Editing a minibinder against a DUF7674 domain-containing protein

The target is a DUF7674 domain-containing protein from Weeksellaceae: MNYLQAVQEITEVVPDFENEVKNITIQNSYSIIRTFTDRIKNMIRQNDRNLLFRSLQKMDKIYTDGDPVLKNAIENTFICSLDNCTVFCSKEYRKMIFSHISDNLRNTYSRQIYSHGI

The starting minibinder is: SLELQRRLKEVARRLRDVLVKHSKSEFIKGKARDTFDYFEGFEEGTPEYERAGKAAVKRLLQIVRKHLGKNPEAMRLAREAMEDNGVTEAMVN

Modelled complex:
């Protein structure tokens, strides 16, 4: 899966996503993943749980099926943002978010946090 | 209160700046910036903003201590950020 295919996958859960990314000056794997990450951060802030959980499932699919550049973008952008955002959540909401990410993303999260000693 | 929210924002900003200036890790610097920016996305004047401000200060202070705990200048600046704004650890825990 390249970043153009990832835009199609994301648009299945965020219908206006394709139109939003047309306004990005430079389209690549990082800008696409950054834009989707910013949408997920807002879903977390707004407590939009249904859309959030569908979006987390889509991010997992992109991570699993993505090319090396897409995988790197998710690891370097989304994982860091997920850790930061969940600090602001109640304990209950944080548990719920982490119960809806895949083992694949959860393991990557754990490796990232452990390797930086945070 | 709006006054407490302004103090929390200033402390969080100064703690982010300590991390950005004194950390040699681009990962830690990015984490500090993202933590502050996410807190700023909450609506000012709401109870949610006040809770987010407390969480941001708590988190940023934890990162300073763990990553820069042996840097005397960073620890002094972090302490001054808290003291200058009348924000205690008890207020953010």
């Amino acid at each position: 899966m390249n970043y153009l295919q990832a835009v199609q996958e994301i648009t299945e859960v965020v219908p206006d996503f394709e139109n939003e990314v047309k306004n990005i000056t430079i389209q690549n794997s990082y800008s696409i993943i950054r834009t989707f990450t910013d949408r997920i951060k807002n879903m977390i802030r707004q407590n939009d749980r249904n859309l959030l959980f569908r979006s987390l499932q889509k991010m997992d699919k992109i991570y699993t099926d993505g090319d090396p550049v897409l995988k790197n973008a998710i690891e370097n952008t989304f994982i860091c943002s997920l850790d930061n955002c969940t600090v602001f959540c109640s304990k209950e909401y944080r548990k719920m978010i982490f119960s809806h990410i895949s083992d694949n993303l959860r393991n990557t999260y754990s490796r990232q946090i452990y390797s930086h000693g945070i | 209160s709006l006054e407490l929210q302004r103090r929390l924002k200033e402390v969080a900003r100064r703690l982010r700046d300590v991390l950005v200036k004194h950390s040699k890790s681009e990962f830690i610097k990015g984490k500090a910036r993202d933590t502050f920016d996410y807190f700023e996305g909450f609506e000012e004047g709401t109870p949610e903003y006040e809770r987010a401000g407390k969480a941001a200060v708590k988190r940023l202070l934890q990162i300073v201590r763990k990553h820069l705990g042996k840097n005397p200048e960073a620890m002094r600046l972090a302490r001054e950020a808290m003291e200058d704004n009348g924000v205690t650890e008890a207020m953010v825990n």

The structures and binding effects described here may be plausible, but all are computed rather than measured.

Q: F27, in the binder's second helix, rests against the target's C80, H116 and I118. What does F27L do?

A: The modelled interface holds about steady, and the edit is not kept. Leucine touches only H116 of that group, while other contacts come and go across the site. An aromatic ring seems dispensable here.

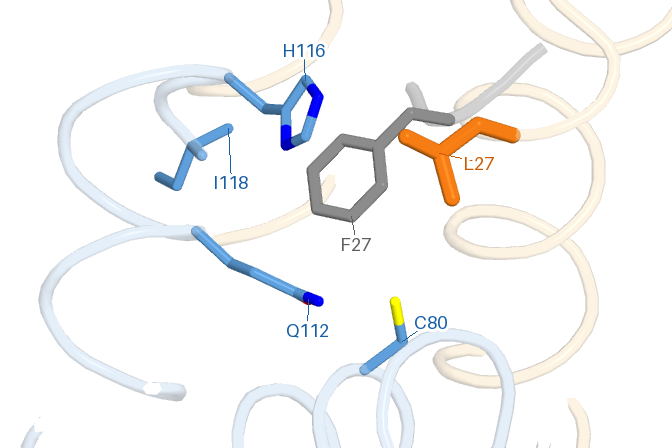
F27L beside target C80, Q112, H116 and I118, with the old side chain in gray, the new one in orange and the target's residues in blue. These views use one predicted model apiece and draw its polar contacts as dashes; a bond that most other predictions lack is treated as absent in the text.

Q: K66, in the binder's third helix, touches target G117 and hydrogen bonds to its backbone. How does K66M fare?

A: Predicted binding is essentially unchanged, so the starting design stays. Methionine gives up G117 and lies against the target's last residue, I118. The new hydrophobic contact may roughly repay the lost hydrogen bond.

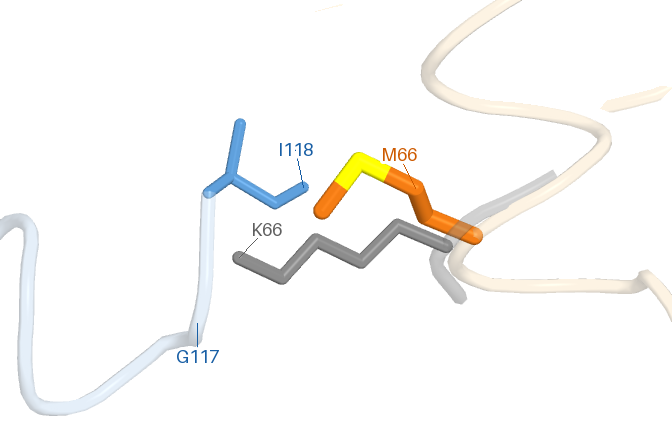
K66M with target G117 and I118.

Q: Also in the third helix, R59 forms a salt bridge with target D83 and leans on V87. What happens with R59I?

A: This mutant is predicted to bind worse. It has no reliable modelled placement, so its contacts are unknown, but a short, uncharged isoleucine cannot replace the salt bridge, and that is the likely cost.

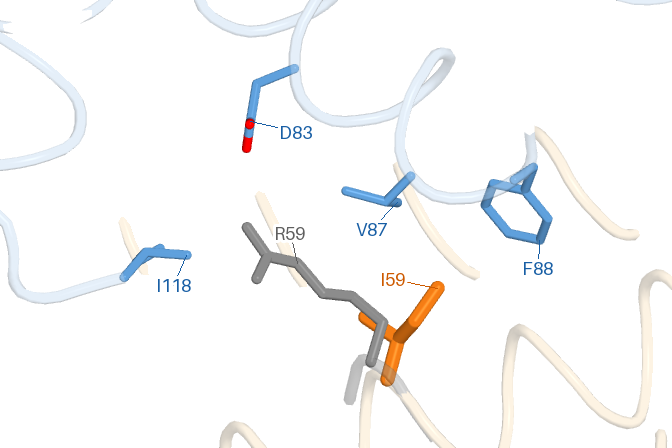
R59I among target D83, V87, F88 and I118.

Q: What if K66, with its hydrogen bond to the backbone of target G117, becomes histidine in K66H?

A: The modelled interface improves, and this becomes the best design so far. Histidine settles against target I118, which also gains contact with binder R59 and loses it with binder F27. The compact ring may suit the end of the target chain, though methionine reaches I118 too without benefit, so the contacts do not fully explain the gain.

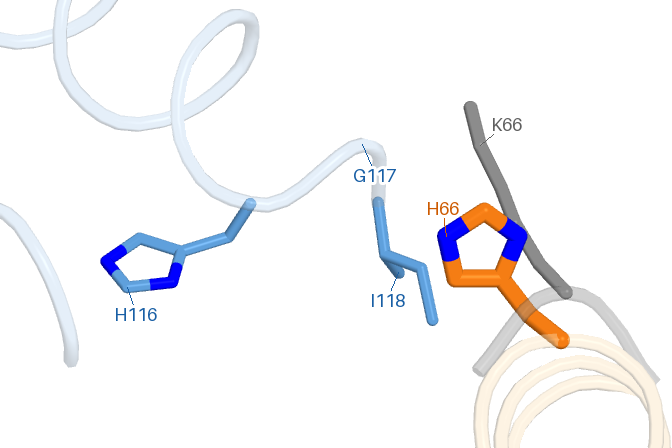
K66H near target H116, G117 and I118.

Q: D34, in the binder's second helix, makes a salt bridge with target K41 and a hydrogen bond to N84. What is the effect of D34V?

A: The modelled interface deteriorates sharply. The binder can no longer be placed with confidence. Valine offers neither a negative charge nor a side-chain hydrogen bond acceptor, so it probably leaves this polar patch of the target unsatisfied.

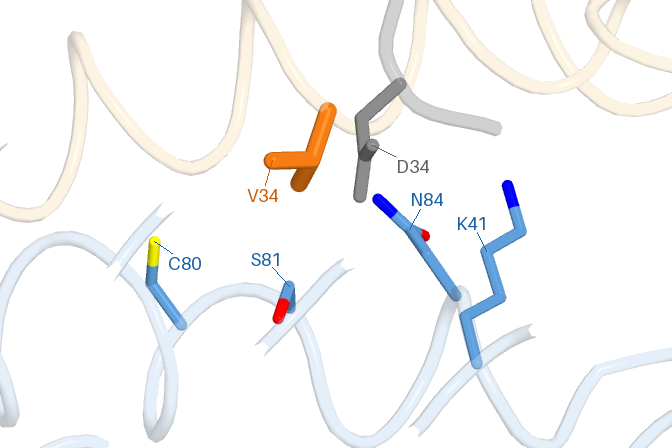
D34V with target K41, C80, S81 and N84.

Q: Further along the second helix, F39 meets the ring of target F88. How does F39V turn out?

A: The mutant is predicted to bind far worse, and no dependable bound arrangement emerges. Valine is still hydrophobic, but it may be too short to reach F88 or to support the binder's own packing around it.

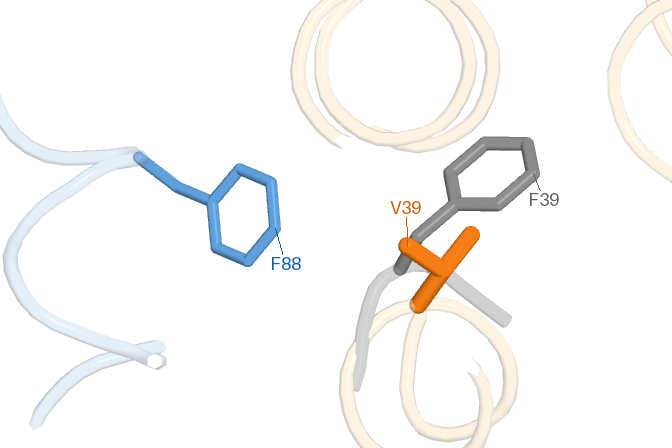
F39V and target F88.

Q: A52 touches the same target residue, F88, from the binder's third helix. What does A52W bring?

A: Predicted binding gets worse. Tryptophan still touches F88, but binder F39 no longer does, and binder Y38 loses its hydrogen bonds to the backbone of target K41 and R45. The large ring appears to crowd its neighbours out of position.

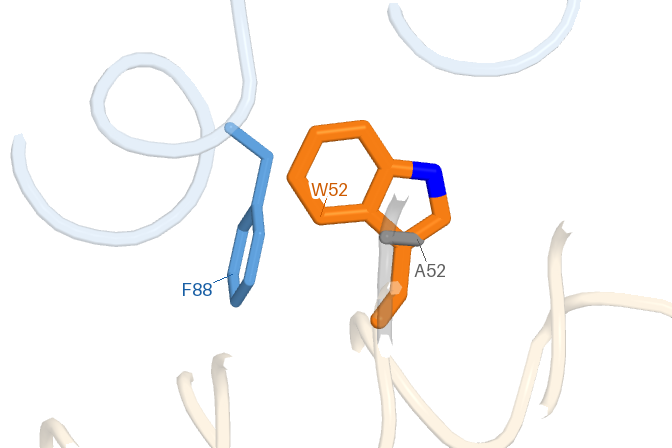
A52W beside target F88.

Q: One helical turn on, binder A55 also sits against target F88. What about A55G?

A: The modelled interface comes out about even, and the edit is left behind. Glycine only grazes F88, binder Y38 loses its hydrogen bonds to the target backbone, and binder R59 leaves target I118. The contacts do not explain why these losses cost so little, which also cautions against blaming the A52W result on Y38 alone.

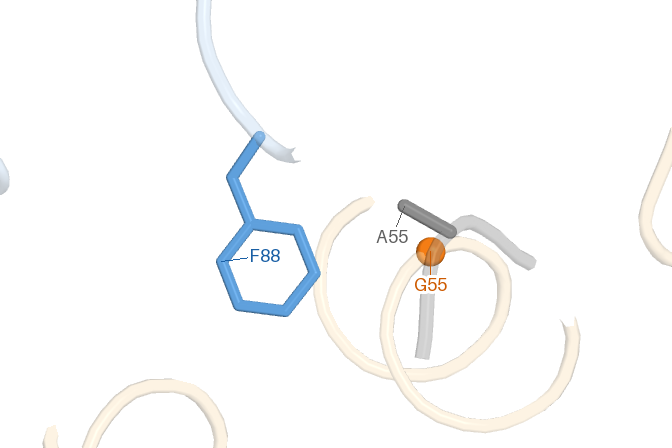
A55G beside target F88.

Q: Binder R59 now touches target I118 as well as V87, and still pairs with D83. How does R59Q compare?

A: It is predicted to bind worse than the best design so far. Glutamine retains only V87. Binder F27 and I28 pick up target I118, and binder T35 gains a hydrogen bond to target N84, but these apparently cannot compensate. Polarity without a positive charge seems insufficient opposite D83.

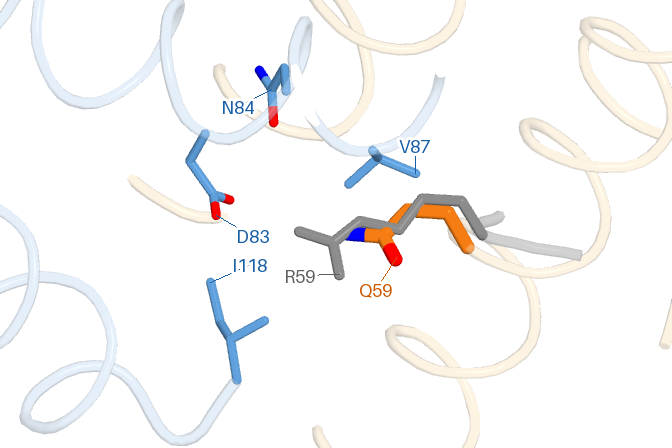
R59Q with target D83, N84, V87 and I118.

Q: Binder D34 pairs with target K41 and hydrogen bonds to N84. What follows from D34Y?

A: Much worse binding is predicted, and the mutant's position on the target is uncertain. Tyrosine can form hydrogen bonds, but it is bulky and neutral. As with valine, the missing carboxylate is a likely cause.

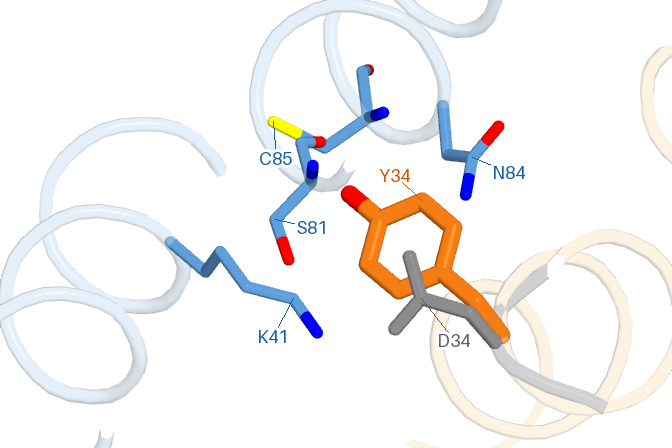
D34Y laid onto the earlier design's pose, with target K41, S81, N84 and C85.

Q: With the same links to target K41 and N84 in play, what does D34E do?

A: The modelled interface improves greatly, and D34E joins K66H in the best design so far. Glutamate preserves the K41 salt bridge and the N84 hydrogen bond, adds a hydrogen bond to target S81, and nestles against these residues. Its extra methylene probably lets the same charged group reach further into the polar patch.

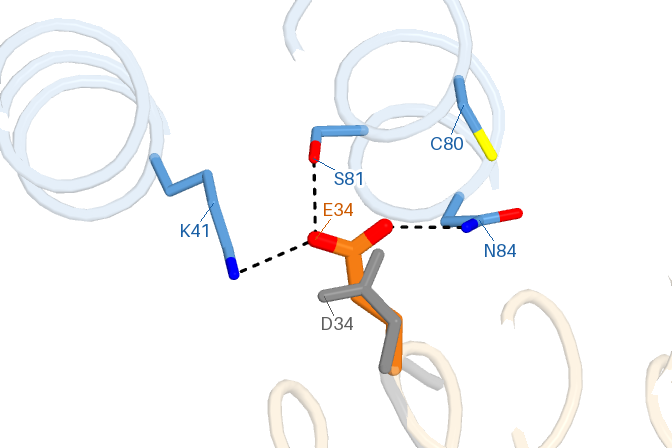
D34E with target K41, C80, S81 and N84.

Q: The methyl group of binder A55 lies against target F88. What happens with A55W?

A: This mutant is predicted to bind far worse. Tryptophan spreads over target N84, V87 and F88, and some new contacts form nearby. However, binder K31 loses its hydrogen bond to target N84, and binder E34 loses those to S81 and N84. The bulk seems to disrupt the polar network, so touching more of the target is a poor trade here.

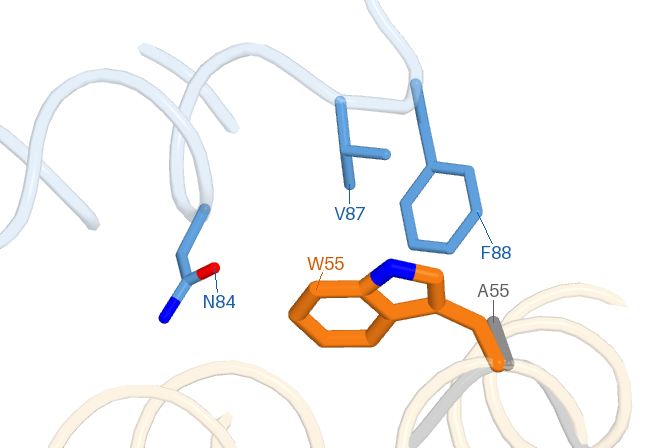
A55W with target N84, V87 and F88, the old binder laid onto the new pose.

Q: T35, in the binder's second helix, is another neighbour of target F88. How does T35V fare?

A: Better binding is predicted, and the edit is carried forward with D34E/K66H. Valine keeps the F88 contact and also meets target N84. It has nearly the shape of threonine, with a methyl in place of the hydroxyl, so it plausibly gives F88 a more hydrophobic surrounding without crowding it.

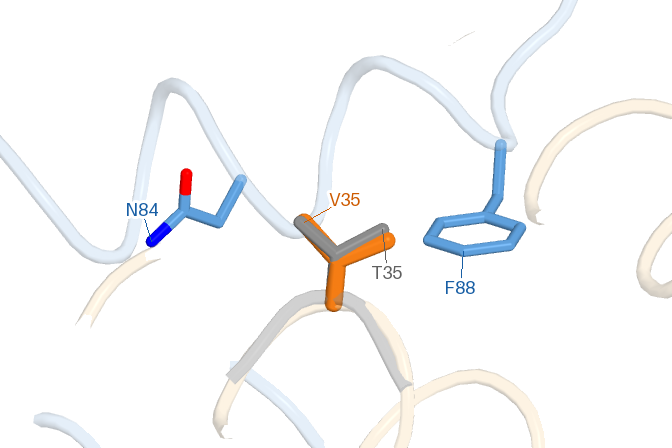
T35V with target N84 and F88.

Q: Binder R59 still bridges to target D83 and contacts V87 and I118. What comes of R59Y?

A: The modelled interface deteriorates. Tyrosine holds on to V87 alone, and nearby binder I63 and H66 lose packing against target I118 and G117, respectively. Aliphatic, polar and aromatic replacements all fall short, which points to arginine's charge and reach as the useful features.

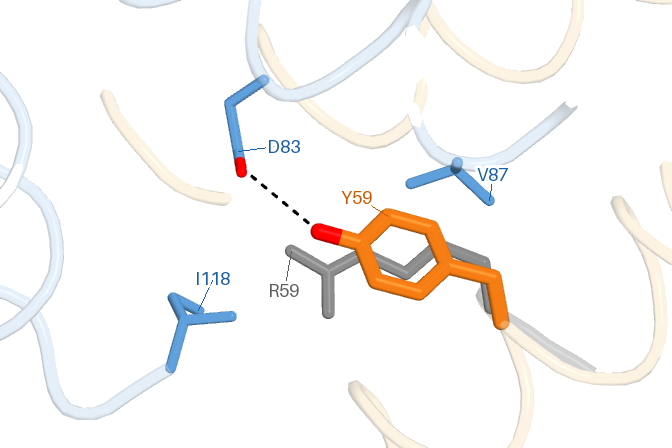
R59Y with target D83, V87 and I118.

Q: In the best design so far, binder E34 forms salt bridges with the target's R34 and K41, and hydrogen bonds to its S81 and N84. What does E34F change?

A: Predicted binding becomes far worse. Phenylalanine lies against target K41, S81, N84 and C85, but makes none of the polar bonds. Together with the valine and tyrosine mutants, this suggests that filling the space is no substitute for a negative charge.

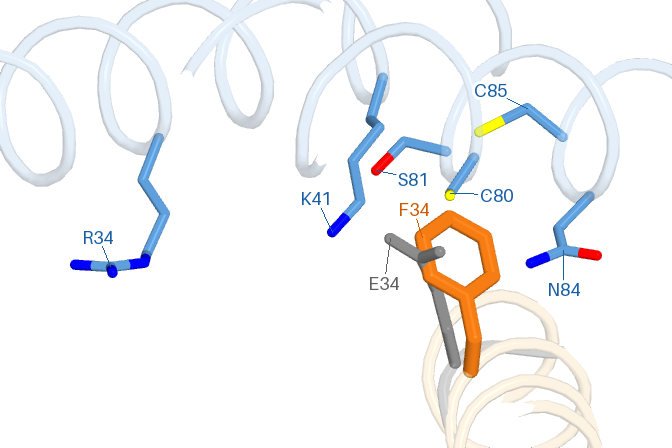
E34F among target R34, K41, C80, S81, N84 and C85.

Q: Binder A52 presents its methyl group to target F88. What is the result of A52E?

A: The modelled interface deteriorates severely, leaving no trustworthy pose to inspect. Glutamate would put both extra bulk and a charge beside a hydrophobic ring. Since tryptophan also does poorly, the position probably calls for something small and nonpolar.

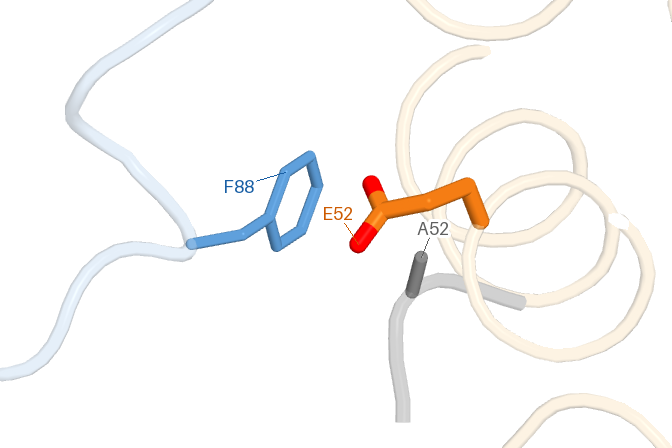
A52E beside target F88.

Q: Binder F27 now contacts target C80, Q112 and H116. How does F27I do?

A: The mutant is predicted to bind worse. Isoleucine finds no lasting contact with the target. Binder K31 trades its hydrogen bond to target N84 for one to the I118 backbone, and binder H66 loses a hydrogen bond to the backbone of target G117. Leucine is tolerated in the starting design, so isoleucine's branching close to the backbone may be the problem, although the two edits are made in different backgrounds.

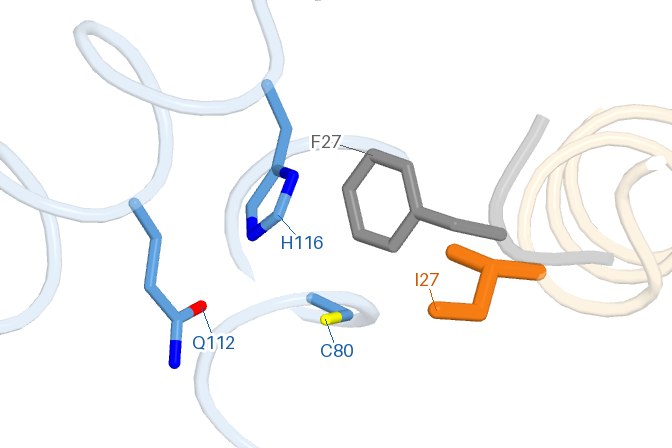
F27I with target C80, Q112 and H116.

Q: I63, in the binder's third helix, rests against target I118. What does I63W do?

A: The modelled interface deteriorates by a wide margin. Tryptophan still touches I118, and binder H67 gains a hydrogen bond to the backbone of target G117. Further away, binder E34 loses its salt bridge to target R34 and its packing against K41, while binder V35 parts from target F88. The large ring may lever the binder away from these contacts.

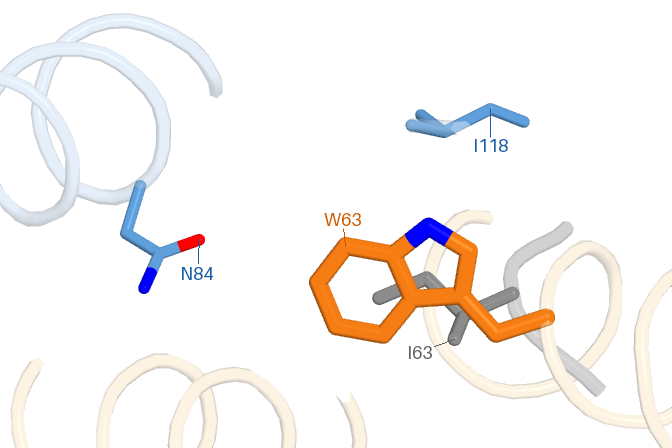
I63W with target N84 and I118.

The best design overall carries D34E/T35V/K66H. It has a confidently modelled interface and is predicted to bind far better than the starting design.

Its sequence is: SLELQRRLKEVARRLRDVLVKHSKSEFIKGKAREVFDYFEGFEEGTPEYERAGKAAVKRLLQIVRHHLGKNPEAMRLAREAMEDNGVTEAMVN

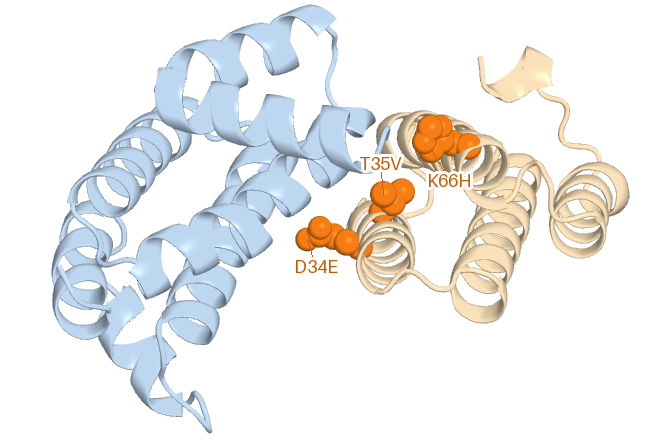
The whole final complex, with the target in pale blue, the binder in pale orange and the side chains of D34E/T35V/K66H as orange spheres.

The predictions favor a binder that matches this target's charges. Binder position 34 needs an acidic side chain, preferably glutamate, to engage the target's R34, K41, S81 and N84. Target D83 is met by binder K31 and R59, and arginine beats every replacement tried at 59. Neutral residues at 34 or 59 are best avoided, even when they still touch the target.

Around target F88, the predictions favor a close-fitting hydrophobic pocket, with valine at binder position 35, phenylalanine at 39 and small residues at 52 and 55. Binder Y38, F42 and A56 complete that pocket in the model, although they, like K31, are untested by any edit. Near the end of the target chain, the preferred binder residues are phenylalanine or leucine at 27, isoleucine at 63 and histidine at 66. The changes to avoid are shrinking 39 to valine, placing isoleucine at 27 or glutamate at 52, and forcing tryptophan into 52, 55 or 63, where added bulk comes with lost contacts elsewhere.